Binder design against a sand fly MD-2-related lipid-recognition protein

The target was an MD-2-related lipid-recognition domain-containing protein from Phlebotominae, possibly a single domain of it.

Target sequence: MFRYILVGLLAAGISADLMDGITPCPNNVPLPLDVYVYGCDSLPCWVHNGDIVYFEMDFRVERFTQTLKPGVSLILGPLQIPFEIPPEDQDACGGLIGIVRCPLYQDDIARYGLGMKVEAPVSGVTVNLEFWLEDDWGQRVVCYRREQRIDQPRAIGEK

Starting minibinder: MPDFIKTPEEAERIERALAALRPDFPVLVLLRIAADRGDPDDQDDFKRYFKAVQGKLMPLANIPPEDAEELVKADLKRHLAEYVRRHGPEALAA

Computed backbone of the complex, before any changes:
Amino acid sequence: MFRYILVGLLAAGISADLMDGITPCPNNVPLPLDVYVYGCDSLPCWVHNGDIVYFEMDFRVERFTQTLKPGVSLILGPLQIPFEIPPEDQDACGGLIGIVRCPLYQDDIARYGLGMKVEAPVSGVTVNLEFWLEDDWGQRVVCYRREQRIDQPRAIGEK
Amino acid sequence: MPDFIKTPEEAERIERALAALRPDFPVLVLLRIAADRGDPDDQDDFKRYFKAVQGKLMPLANIPPEDAEELVKADLKRHLAEYVRRHGPEALAA
Repeated sequence: MFRYILVGLLAAGISADLMDGITPCPNNVPLPLDVYVYGCDSLPCWVHNGDIVYFEMDFRVERFTQTLKPGVSLILGPLQIPFEIPPEDQDACGGLIGIVRCPLYQDDIARYGLGMKVEAPVSGVTVNLEFWLEDDWGQRVVCYRREQRIDQPRAIGEK
Repeated sequence: MPDFIKTPEEAERIERALAALRPDFPVLVLLRIAADRGDPDDQDDFKRYFKAVQGKLMPLANIPPEDAEELVKADLKRHLAEYVRRHGPEALAA
């Protein structure tokens, strides 16, 4: 318990722990212990379509986990739009932070980080972003949902 | 300053973002020192932590990954130089 609090406090300088706005995925997949979205003070986080979003999460694995693969979907009403993870991020073990590495053993706690360019077919909406990690058996070891506001693309030349 | 910085406003945003990430740089320095000793696991630890610092910098400074990588490398070089000044060059050898 206190290890999670210490890690969260040390990481919280420019981001907020957003667990109050984090909701579970279907099928009782474990929630992360903490989620931090950088550049975001409160949910929903606001980005322009085409911006990069970066988040970190602490999570516990319930069993021996040899590999990890990420998954992202944008949920808008009845639509669930899979987000394509670039090849360089498909091995989520490469996104584990600190000295924890795959394989993970039962009850290990790890911190995972991912940056992704938000590209949605529509702007001016709030979607539910669903993120998960799958193990080497294809089981989701952790999953969460959060709101993401996606505004119009930045004007050409605007940074 | 890196070539991709075009305005004083961009420079200021980047400086604030790097200042916000300052607590990560002592960790990154120690991981870099360990990685330079050649153990592949230590090299992997450094690479993954570097990627995390780069990842945080992107939204805070509103810059693409390649520009963030350049900035993290440059700032790490400065922090490493400061570490060696404080602890002596023998701190790099283990």

The structures and binding outcomes described here are computational predictions, not measurements.

Trial 1 made P59G in the binder's second helix, and the calculation favored it. P59 had rested against target Y38 and Y54, which glycine only grazed. Elsewhere, binder D44 gained a salt bridge to target R101, L60 settled against target Y38, and N62 hydrogen-bonded to target D51, while Y49 lost its packing against target I97. Removing the rigid proline may have let its neighbors fit better. This variant became the current lead.

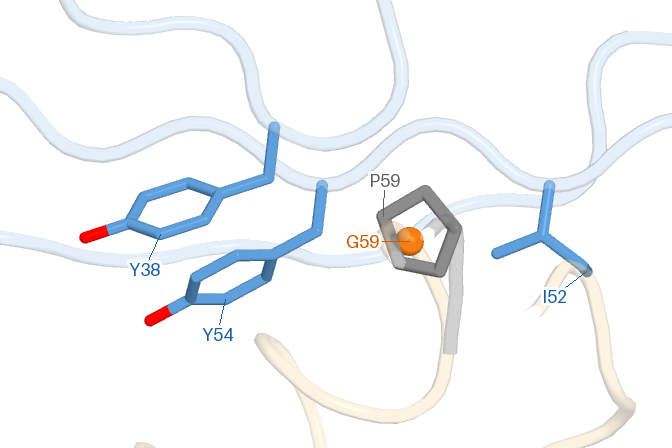
P59G near target Y38, I52 and Y54, with the old side chain gray, the new one orange and target residues blue. The close-ups each come from a single predicted structure, whose polar contacts are dashed; the text counts only contacts that most of the models share.

Trial 2, K51P, was expected to be a much weaker binder than the current lead. Binder K51 had formed a salt bridge with target D89 and a hydrogen bond to the backbone of target E88. The variant could not be placed reliably on the target. Proline can make neither interaction and probably also disturbed the second helix. The mutation was dropped.

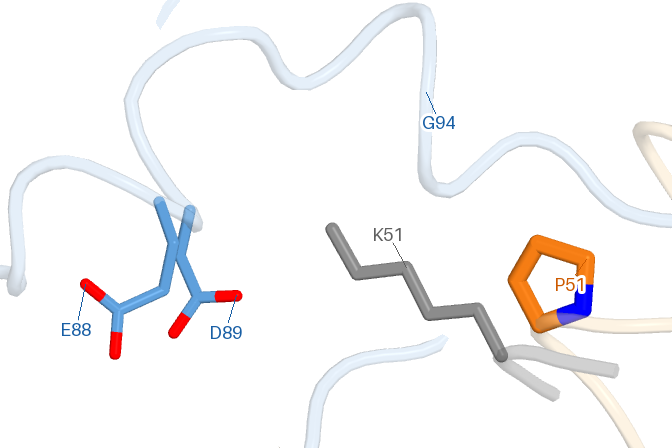
K51P with target E88, D89 and G94.

In trial 3, K51R and L60S together were disfavored by the calculation, and neither was kept. Arginine preserved the salt bridge to target D89 but not the hydrogen bond to the E88 backbone. Small, polar serine scarcely reached target Y38, whose ring had supported leucine. Either loss could have been responsible.

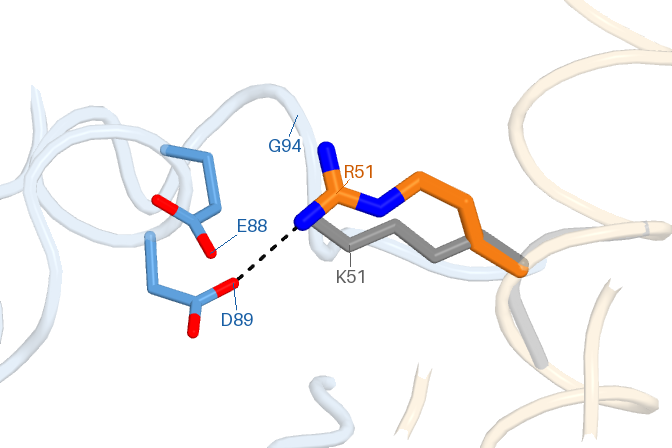
K51R with target E88, D89 and G94, with the old binder laid onto the new pose.

Trial 4 introduced N62F, giving what was expected to be a weaker binder. From the loop after the binder's second helix, N62 had hydrogen-bonded to target D51 and the backbone of target I52. Phenylalanine only brushed target D51 and R154, and binder E10 lost contact with target K159. A bulky nonpolar ring seemed a poor match for this polar site, and N62 stayed.

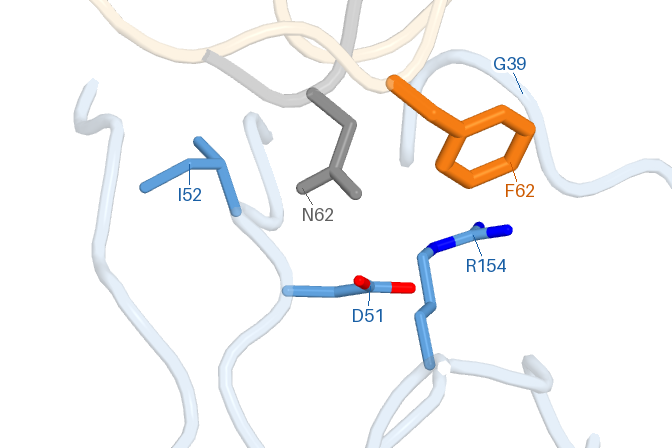
N62F with target G39, D51, I52 and R154.

Trial 5 combined R48K, L60Q and N62P, which the calculation strongly disfavored. No dependable complex emerged. Binder R48 had lain against target G94 and hydrogen-bonded to the backbone of target L96 and G98, an arrangement that lysine's single amino group may struggle to reproduce. The other mutations put L60's packing and N62's hydrogen bonds at risk, so the cause was not isolated. All were discarded.

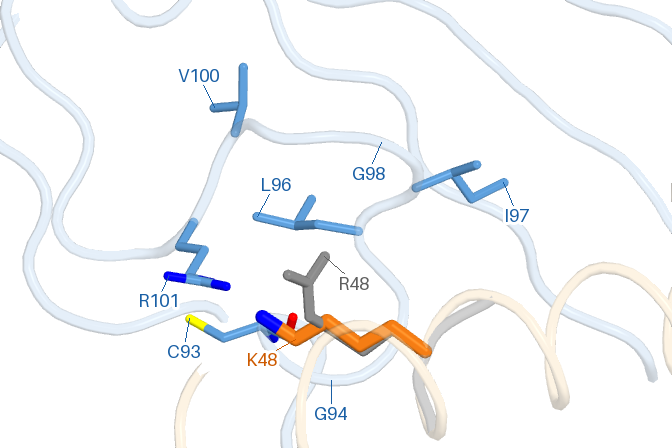
R48K laid onto the earlier design's pose, near target C93, G94, L96, G98 and R101.

Trial 6 brought V27E, K56R and K73E, and the result was expected to be a much stronger binder. Binder K56 had lain against target Y38 and Y54. Arginine kept that packing and added a hydrogen bond to Y38 and a salt bridge to target E56, despite the nearby positive charge of target R111. Its flat guanidinium group suits a site that mixes aromatic rings with an acid. Binder positions 27 and 73 made no consistent target contact before or after, so K56R was the likeliest contributor, though it was not tested alone. All three mutations entered the current lead.

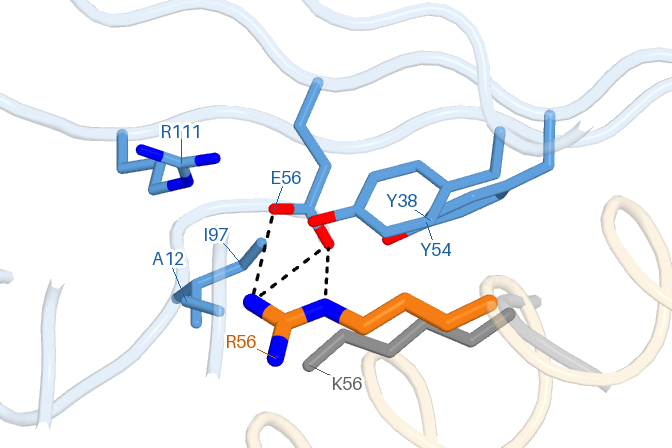
K56R with target Y38, Y54, E56 and R111.

Trial 7 paired K51G with M58W and was heavily disfavored by the calculation. The binder's position became uncertain. Glycine removed the side chain that had paired with target D89 and may have loosened the helix. Tryptophan may have been too large where flexible methionine had fitted against target I52. The current lead was unchanged.

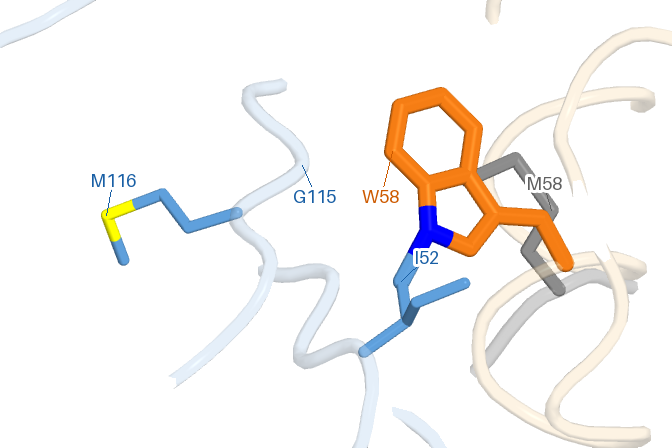
M58W with target I52, G115 and M116.

With D24S, D45E and N62A, trial 8 was expected to be a far weaker binder. The binder shifted on the target. Its D45 had paired with target R101, whereas the longer glutamate paired with target R3, and binder D41 and D44 also lost their bonds to R101. Alanine gave up N62's hydrogen bonds, and S24 merely skimmed target L10. A new contact between binder P65 and target I52 apparently did not compensate, and the set was rejected.

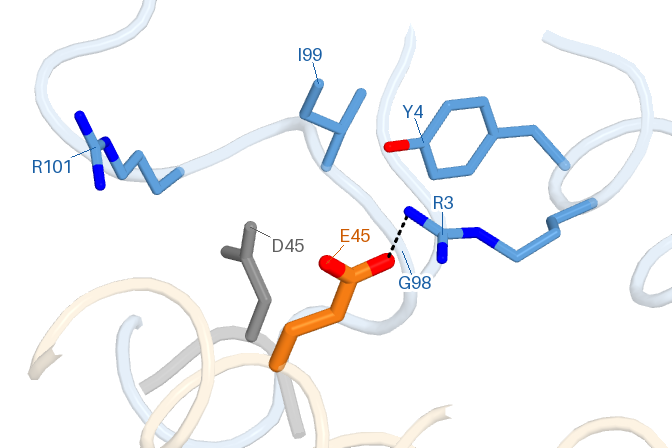
D45E with target R3, Y4, G98, I99 and R101.

Trial 9, N62D, was neither favored nor disfavored by the calculation. Aspartate exchanged the hydrogen bonds to target D51 and I52 for a salt bridge to target R154. Binder M58, P64 and P65 gained packing against target Y54, K159 and I52 respectively, while binder R56 lost its hydrogen bond to target Y38. Gains and losses seemed to balance, suggesting that a small polar residue could use this site in more than one way. N62 was retained.

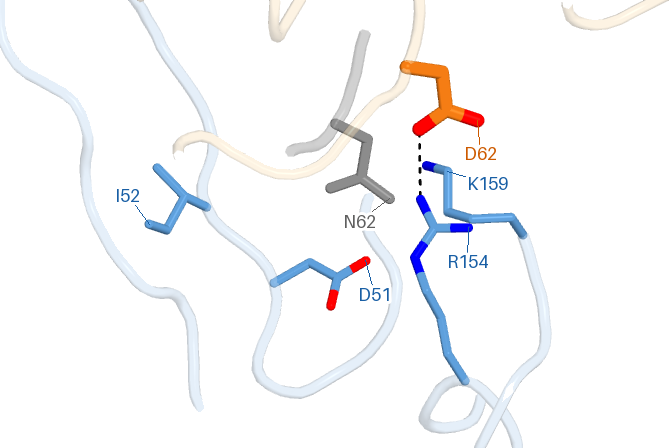
N62D with target D51, I52, R154 and K159.

Trial 10 placed P26E and L31I in the binder's first helix, and the calculation favored the pair. Neither position had a lasting target contact before or after. Binder R48 exchanged its backbone hydrogen bond to target G98 for one to C93 and came to lie against target R101, while binder D41 lost a backbone hydrogen bond to R101. These contacts did not clearly explain the gain, which may have come through the binder's own fold. Both mutations joined the current lead.

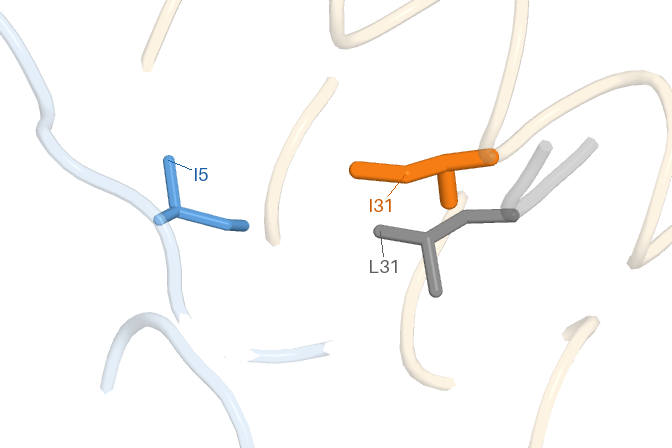
L31I with target I5.

Trial 11 tested L21Q, D24G and D44R, a combination expected to be a much weaker binder. D44R replaced a salt bridge to target R101 with two positive charges side by side. The binder moved, and its R48 lost the hydrogen bonds to the backbone of target C93 and L96, although its E10 gained a salt bridge to target K159. Binder Q21 and G24 made only glancing contacts. Charge repulsion was a plausible but unisolated cause, and none of the mutations was kept.

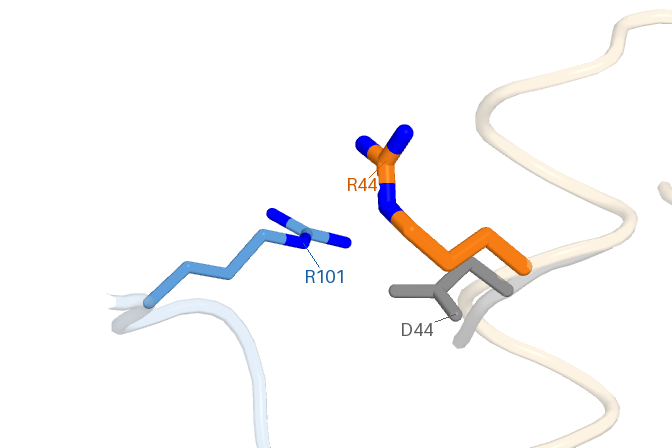
D44R with target R101.

The calculation strongly disfavored trial 12, which made D44N, R48E and Y49I. Neutral N44 lost the salt bridge to target R101. Binder E48 formed one in its place but could not donate arginine's hydrogen bonds to the backbone of target C93 and L96. Binder position 49 was marginal with either residue, and K51 gained a hydrogen bond to the backbone of target G94. Matching R101's charge from position 48 appeared insufficient to cover the losses, so the current lead stood.

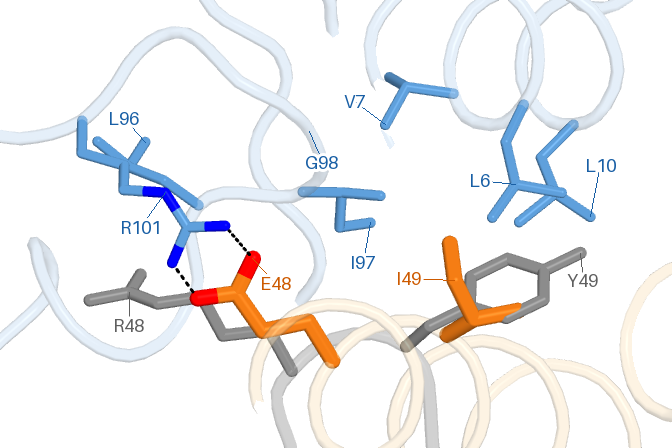
R48E and Y49I with target L6, V7, L96, I97 and R101.

Trial 13, carrying D44F, R48V and R56M, was expected to be a far weaker binder and was set aside. It yielded no trustworthy binding arrangement. These nonpolar replacements removed the groups that had bonded to target R101, the C93 and L96 backbone, and Y38 and E56. Added hydrophobicity seemed no substitute for those polar interactions, though the individual costs were unknown.

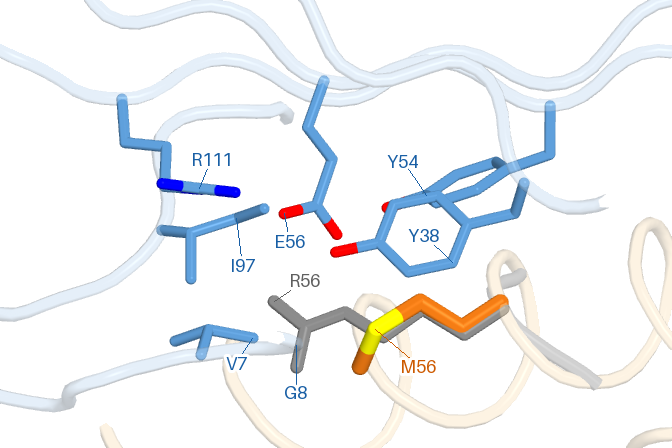
R56M laid onto the earlier design's pose, near target Y38, Y54, E56 and R111.

A20K, in trial 14, left the expected binding about the same. Binder A20, in the first helix, had lightly touched target A11, and lysine did little more at target I14. Binder L21, E27 and Y49 gained packing against target I14, L9 and L10 respectively, without evident benefit. The position appeared peripheral, and alanine stayed.

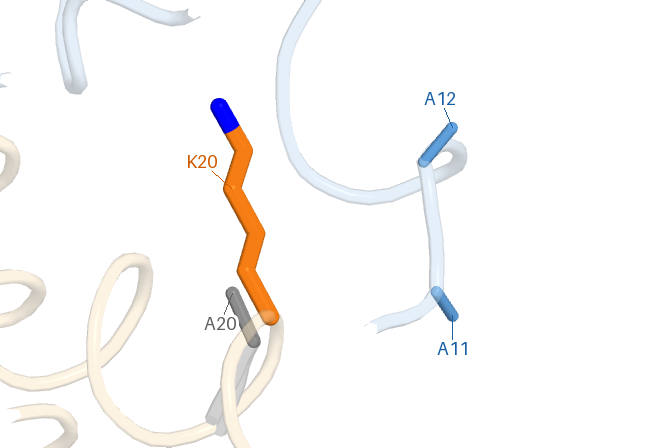
A20K with target A11 and A12.

Trial 15 combined A20E, K51N and R56E and was strongly disfavored by the calculation. No reliable placement was found. Binder A20 and K51 had only slight target contacts in the current lead, whereas R56 was closely engaged. Reversing its charge would set an acid beside target E56, making R56E the main suspect, although the other mutations could have contributed. The variant was dropped.

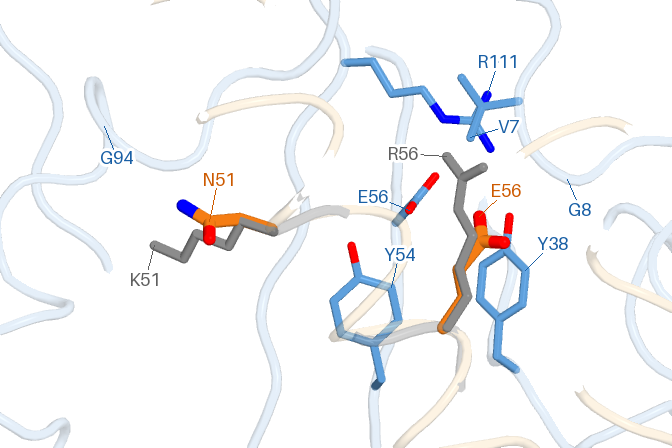
R56E and K51N laid onto the earlier design's pose, near target Y38, Y54, E56, G94 and R111.

In trial 16, P23I, L30K and D41E were expected to give neither a stronger nor a weaker binder. Binder positions 23 and 30 stayed clear of regular target contact, and position 41 lost only a faint touch on target R3. That fitted their place outside the main interface. None was carried forward.

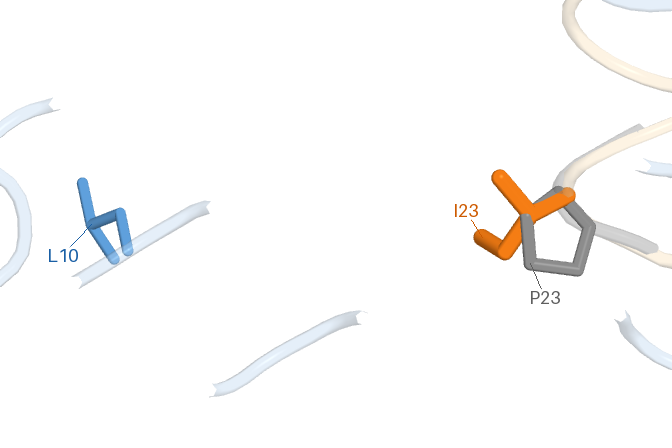
P23I with target L10.

Trial 17 made I63V, and the calculation showed no real preference. Both side chains, in the binder loop beside N62, only grazed target I52, so shortening this one probably removed little of value. The current lead kept isoleucine.

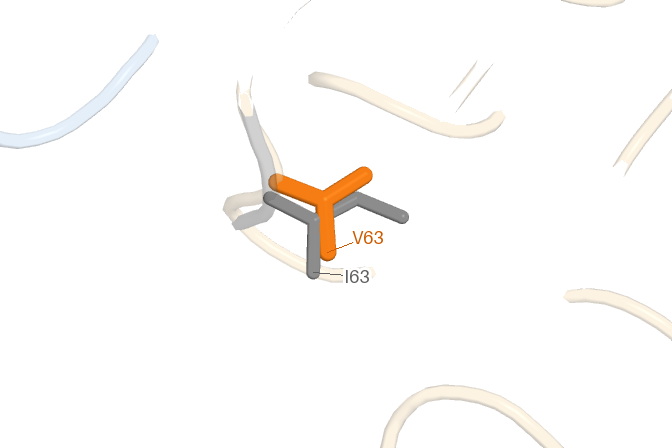
I63V, with no target residue close enough to be drawn.

Trial 18 tried D41E alone, with little change in expected binding. The longer acid turned a faint contact with target R3 into a salt bridge, and binder Y49 gained packing against target L10. A salt bridge at the interface's edge may be worth little when water competes for both charges. The mutation was not adopted.

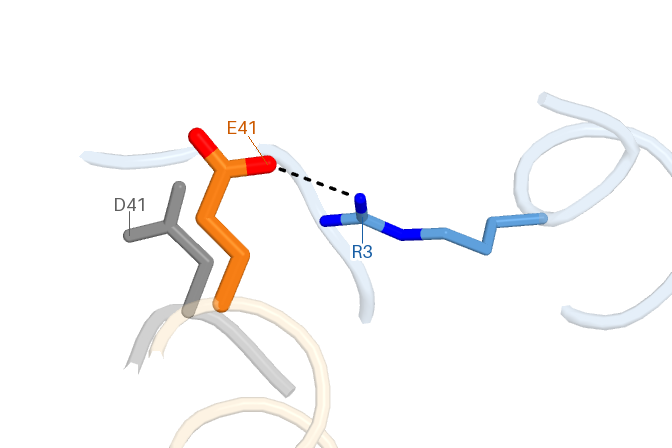
D41E with target R3.

The best design overall came from trial 10 and carried P26E, V27E, L31I, K56R, P59G and K73E. It was expected to be a much stronger binder than the starting design, and its interface was predicted with confidence.

Final sequence: MPDFIKTPEEAERIERALAALRPDFEELVLIRIAADRGDPDDQDDFKRYFKAVQGRLMGLANIPPEDAEELVEADLKRHLAEYVRRHGPEALAA

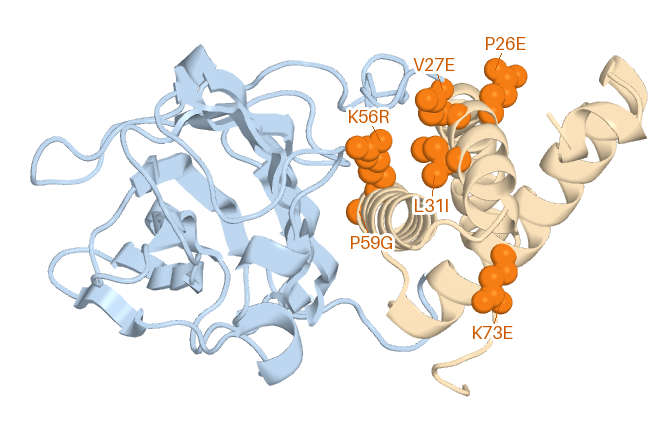
The whole final complex, with the target pale blue, the binder pale orange and side chains that differ from the start as orange spheres.

The predictions favored an interface carried by the binder's second helix and the following loop. At one end, they favored short acids at binder positions 44 and 45 facing target R101, with D45 also reaching target R3, and arginine at 48 donating hydrogen bonds to the backbone of target C93 and L96. Further along, they favored arginine at 56 against target Y38, Y54 and E56, and glycine over proline at 59. Nonpolar binder residues supplied the surrounding packing: A52 against target I97, M58 against I52, and L60 against I14 and Y38. Binder position 62 suited a small polar side chain, either asparagine toward target D51 and I52 or aspartate toward R154.

The calculations argued against proline at binder position 51 and a bulky aromatic at 62. Every variant that replaced K51 was disfavored, even though its own contacts had faded in the best design. So was every variant that replaced D44, D45, R48, R56, M58 or L60, although those mutations always came in groups and the evidence for each position was indirect. Positive charge at 44 and negative charge at 48 or 56 looked especially unpromising. The substitutions A20K, D41E and I63V, and P23I and L30K in combination with D41E, were tolerated but offered no predicted gain.